# Mutating a minibinder against a cyclophilin-like domain

The target is a cyclophilin-like domain-containing protein from Gammaproteobacteria.

Target sequence: MKIIFDVDGQQIPATLEETPAGRAFADMLPLDLELIDFGGGVEKIADLPGSLPDETASKGVKPVAGDITYYAPWGNLAIFRKGFQHASGLVRLGQFDADFSAIDRSGPINITIESAD

Starting binder: SELREYLERQFEIMDELIEGFKELEDEVEDEELREFAKPHRPRTEFARDIYYLVVFEEFGEDVDDVDEDVIDEIRRFIKKAKKRFKEALKKANQ

All structures and outcomes are computed rather than measured, with each effect judged by comparing predicted interfaces.

## Helix 2 and the target's aromatic patch

I50→L scores above the starting design and becomes the running best. The start has no reliable placement on the target, whereas L50, in the binder's second helix, settles against target F38, G39, V42 and F84. Leucine is as hydrophobic as isoleucine but branches farther from the backbone, which may suit both the helix and this patch.

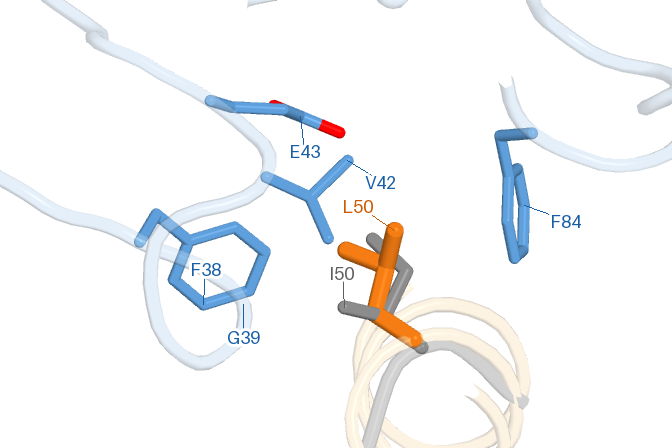
I50→L, with the old side chain in gray, the new one in orange, and target F38, G39, V42, E43 and F84 in blue. These views use one predicted model apiece and draw its polar contacts as dashes; the description keeps to bonds found in a majority of the models.

R43→E + F46→D scores far below the running best. Binder R43 had rested on target W74, and binder F46 among target F38, E43, Y71, F84, A87 and L90; the variant has no dependable pose. Burying a carboxylate in that largely hydrophobic pocket is probably costly, though this variant cannot separate the mutations.

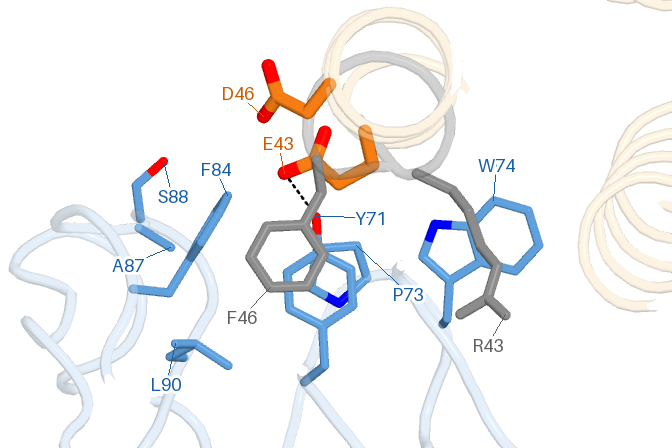
R43→E + F46→D near target Y71, P73, W74, F84, A87 and L90.

## Helix 3, away from the contact surface

With R75→E, the design scores below the running best. Neither side chain keeps a contact with the target, yet binder D49 loses its packing against target F84 and its hydrogen bond to target Q85, and binder V54 leaves target G40. The charge reversal may act indirectly, by shifting how the helices sit.

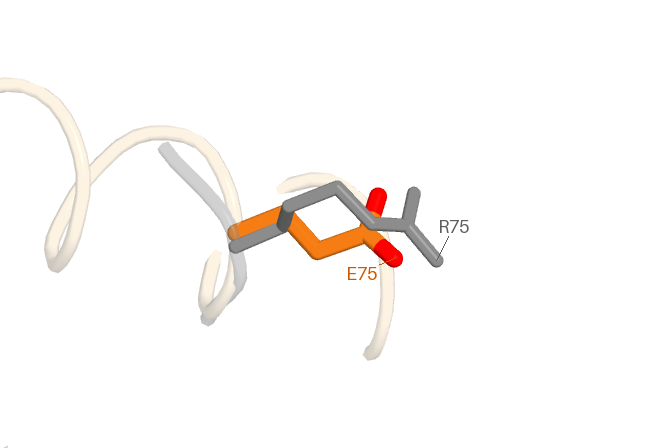
R75→E, with no target residue close enough to draw.

## Helix 2, from the pocket to the flanking loops

F46→W + Y51→S scores far below the running best. The binder can no longer be placed with confidence. Tryptophan may be too large for the pocket that held binder F46, while serine removes the ring that binder Y51 laid on target G39. Either or both could be responsible.

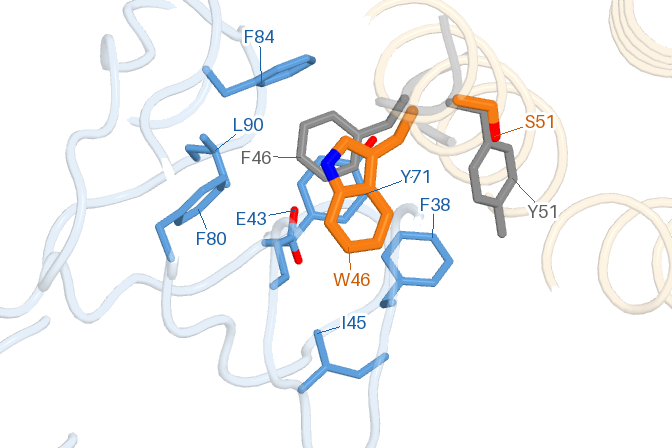
F46→W + Y51→S laid onto the earlier design's pose, with target F38, E43, Y71, F80, F84 and L90.

A47→F + E58→Y also lands far below the running best, and its docking is uncertain. Binder A47 had fitted against target F38, where a phenyl ring may lack room. Binder E58 had formed a salt bridge with target K82, which neutral tyrosine cannot reproduce.

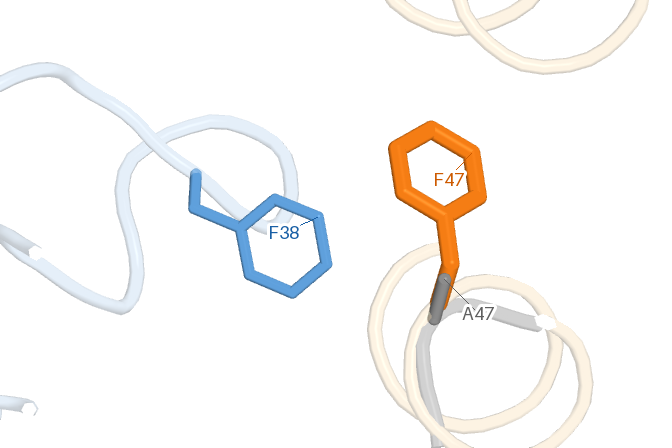
A47→F laid onto the earlier design's pose, beside target F38.

A47→V + V70→T scores far below the running best, again without a settled pose. Valine adds branched bulk where binder A47 met target F38, and threonine introduces a hydroxyl where V70, on binder helix 3, touched target G40. Both variants that enlarge position 47 are consistent with a tight space, but neither tests it alone.

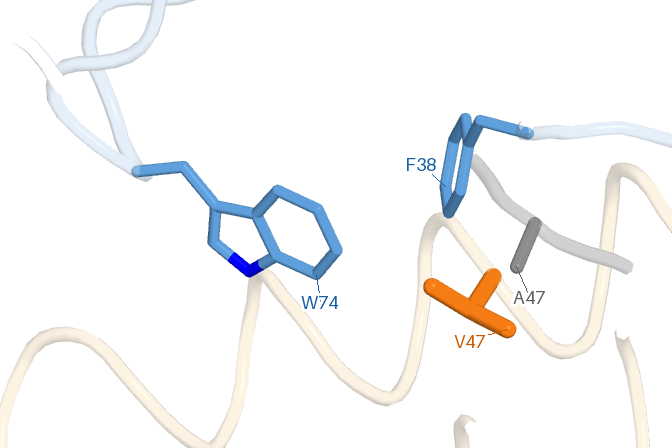
A47→V beside target F38 and W74.

P39→K + L53→Q scores far above the running best, and both mutations are carried forward. Binder Q53 keeps leucine's contact with target F84 and adds a hydrogen bond to the backbone of target G83. Binder P39 had grazed target P73 and W74, and the lysine only brushes P73, although removing a proline could help the helix.

Elsewhere, binder D49 and E58 gain packing against target Q85 and K82, respectively, while binder F46 and F77 lose touch with target F38. The pair alone does not reveal each mutation's share.

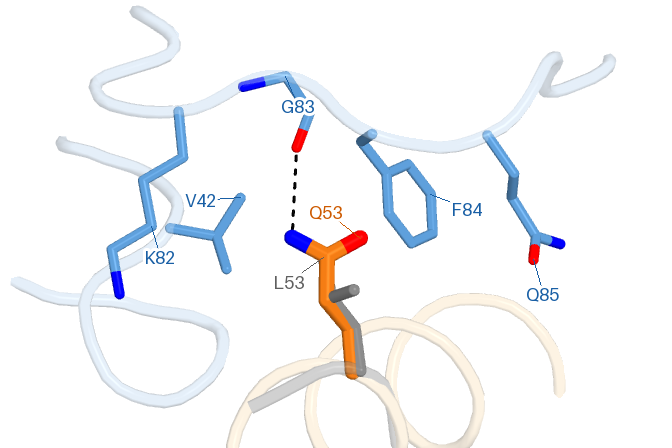
L53→Q among target V42, K82, G83, F84 and Q85.

P42→Y + D72→E scores above the running best and replaces it. Binder position 42 retains its backbone hydrogen bond to target Y71, and the new ring lies against target P73, a common aromatic–proline pairing. Binder K39 gains a backbone hydrogen bond to target W74, and binder R43 and F77 now reach target F38. Binder position 72 has no lasting contact before or after, so tyrosine is the likelier contributor, though it is not isolated.

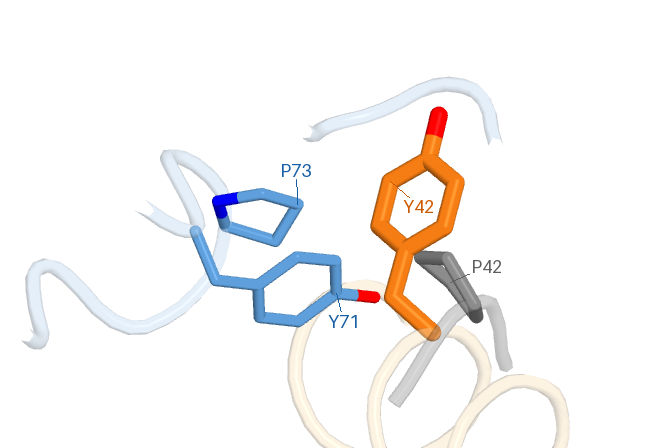
P42→Y beside target Y71 and P73.

Y51→W + Y52→K scores below the running best. Binder Y51 had covered target G39 and G40; tryptophan covers target F38 and G39 instead, and binder R43 loses its contact with F38. Neither tyrosine nor lysine at binder position 52 steadily touches the target.

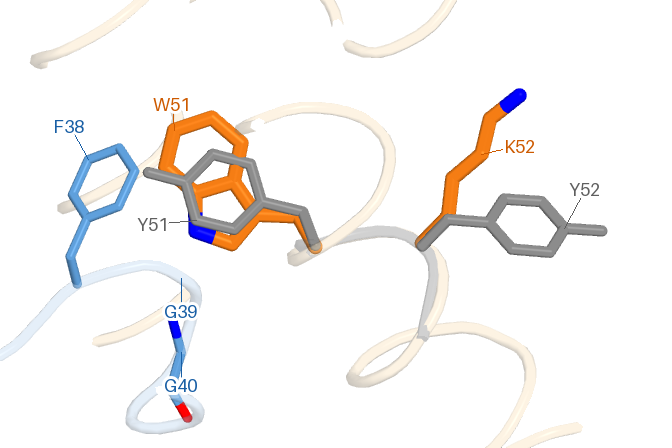
Y51→W + Y52→K near target F38, G39 and G40.

On its own, Y51→W scores about level with the running best and is not kept. The ring makes the same shift and binder R43 again loses target F38, while binder L50 gains contact with target E43. This points to Y52→K as the cost in the previous variant, perhaps because that tyrosine supports the binder's own fold.

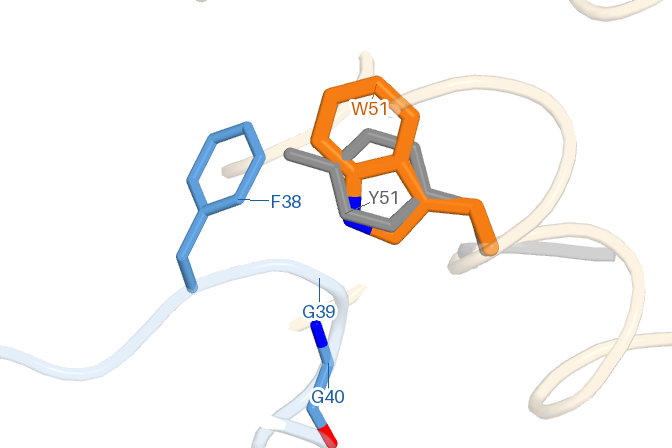
Y51→W beside target F38, G39 and G40.

The reversion Q53→L scores below the running best. Leucine cannot make glutamine's side-chain hydrogen bond to target G83, and it only skims target V42, G83 and F84. Binder F46 regains target F38, but that does not compensate. Glutamine therefore contributes in its own right, probably because an exposed loop backbone suits a polar partner.

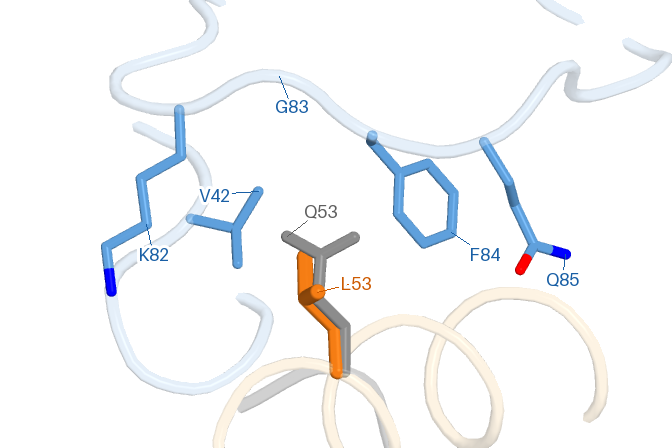
Q53→L among target V42, K82, G83, F84 and Q85.

## The glycine loop and the far end of helix 2

K39→T + V54→L scores far below the running best, with no trustworthy placement. Binder K39 had both packed against target W74 and made a backbone hydrogen bond to it, while binder V54 sat on target G40. Threonine may be too short for the first site, or leucine too long for the second, where glycines allow a very close approach.

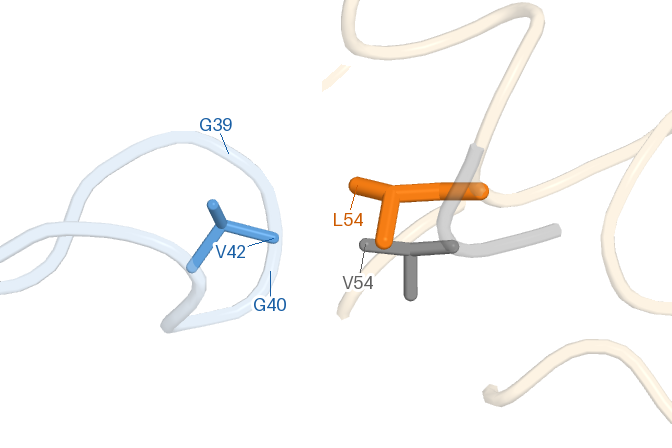
V54→L near target G39, G40 and V42.

F59→L scores above the running best and is carried forward. Neither residue has a persistent target contact, and binder K39 even loses its backbone hydrogen bond to target W74. The contacts do not explain the gain.

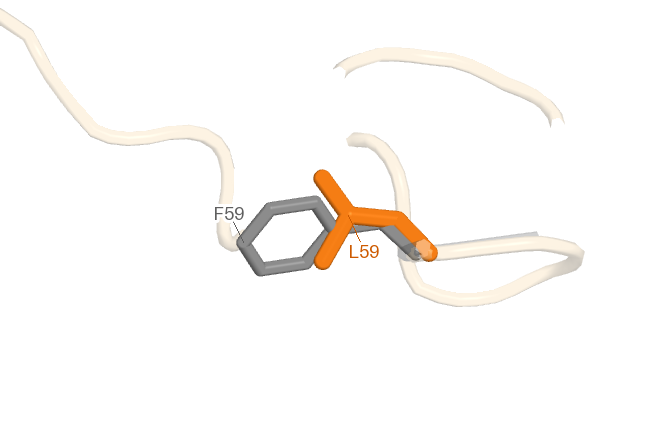
F59→L, with no target residue near enough to show.

For V54→Q + E73→Y, the score falls far below the running best. Binder Q54 trades valine's packing on target G40 for a hydrogen bond to the backbone of target G39. On binder helix 3, E73 had hydrogen-bonded to the backbone of both glycines, whereas tyrosine merely rests against G40.

Binder Q53 gains a hydrogen bond to the backbone of target Q85, but binder E58 loses its salt bridge to target K82 and binder V70 leaves target G40. A carboxylate suits exposed backbone NH groups, so its removal is a plausible cause, though the change at position 54 may matter too.

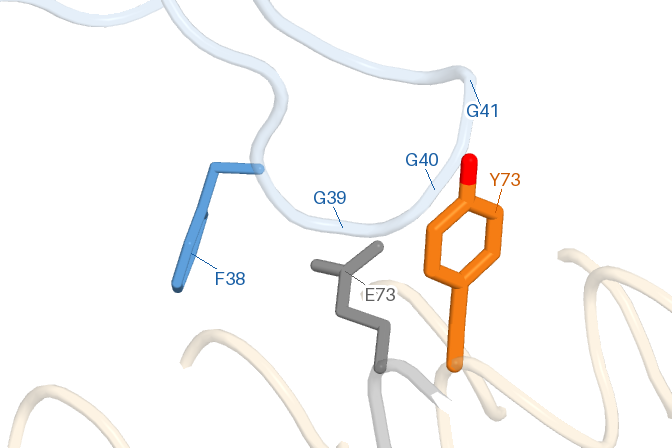
E73→Y beside target F38, G39, G40 and G41.

## The rim at target W74

K39→E scores below the running best. The binder's lysine had lain against target W74, while glutamate makes only glancing contact with target P73 and W74. A shorter, negative side chain is probably a poorer partner for the electron-rich indole ring.

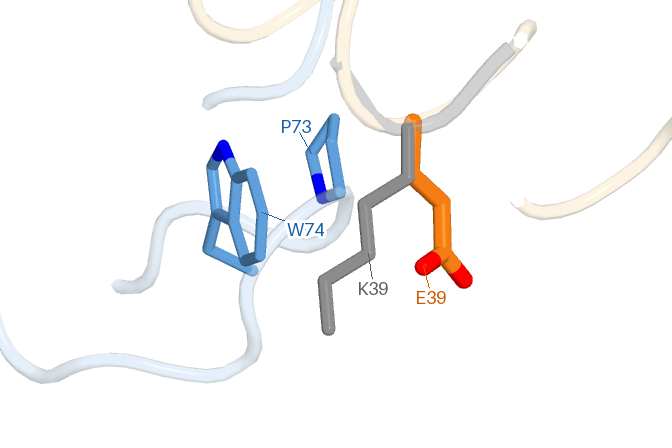
K39→E beside target P73 and W74.

R43→E likewise comes in below the running best. The arginine had touched target F38 and W74; glutamate keeps only W74, adding a hydrogen bond to it. Binder F77 gains contact with that tryptophan, but binder K39 and H40 lose it, and binder A47 loses target F38. The new bond apparently does not repay the disturbed packing. The drop is smaller than with R43→E + F46→D, suggesting that F46→D added to that loss, although the parent designs differ.

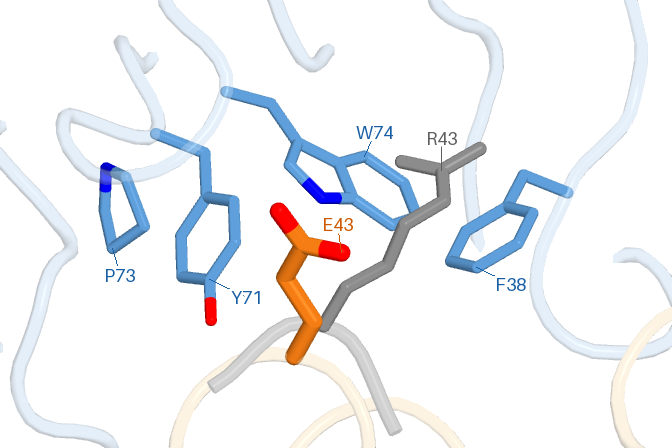
R43→E among target F38, Y71, P73 and W74.

K39→F scores below the running best. Phenylalanine still lies against target W74 and restores the backbone hydrogen bond to it, so the contacts alone do not account for the result. A preference for lysine's positive charge or flexible reach would fit every variant at this position.

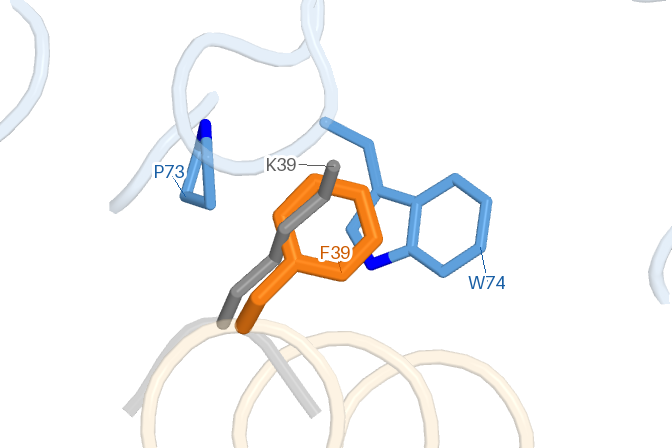
K39→F beside target P73 and W74.

## What this target wants from a binder

The overall best design carries P39→K + P42→Y + I50→L + L53→Q + F59→L + D72→E. It scores far above the start, and its interface is confidently predicted.

Final binder: SELREYLERQFEIMDELIEGFKELEDEVEDEELREFAKKHRYRTEFARDLYYQVVFEELGEDVDDVDEDVIEEIRRFIKKAKKRFKEALKKANQ

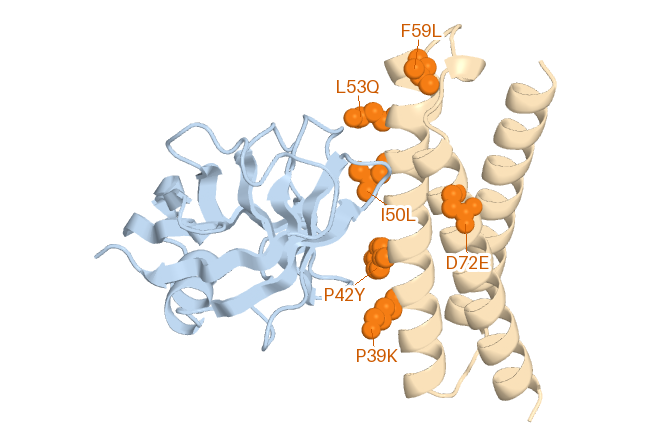
The whole final complex, with the target in pale blue, the binder in pale orange, and side chains that differ from the start as orange spheres.

The predictions favor a hydrophobic center on binder helix 2, with F46 in the pocket lined by target F38, Y71, F84 and L90, and binder L50 alongside. At the rim, they favor long, positive side chains at binder 39 and 43 against target W74, and probably tyrosine at binder 42 against target P73. Along the target's K82–Q85 loop, the favored partners are polar: binder Q53 has the most direct support, accompanied by D49 and E58.

Over target G39 and G40, the favored design places an aromatic at binder 51, where tyrosine and tryptophan fare alike, compact valines at 54 and 70, and a glutamate at 73 that bonds to the loop backbone.

The predictions disfavor glutamate at binder 39, 43 or 75, phenylalanine at 39, leucine at 53 and, by inference, lysine at 52. They also caution against replacing binder F46 or E73 and enlarging A47 or V54, though that evidence comes only from paired mutations. Binder positions 59 and 75 show that a residue can change the predicted outcome without steadily touching the target.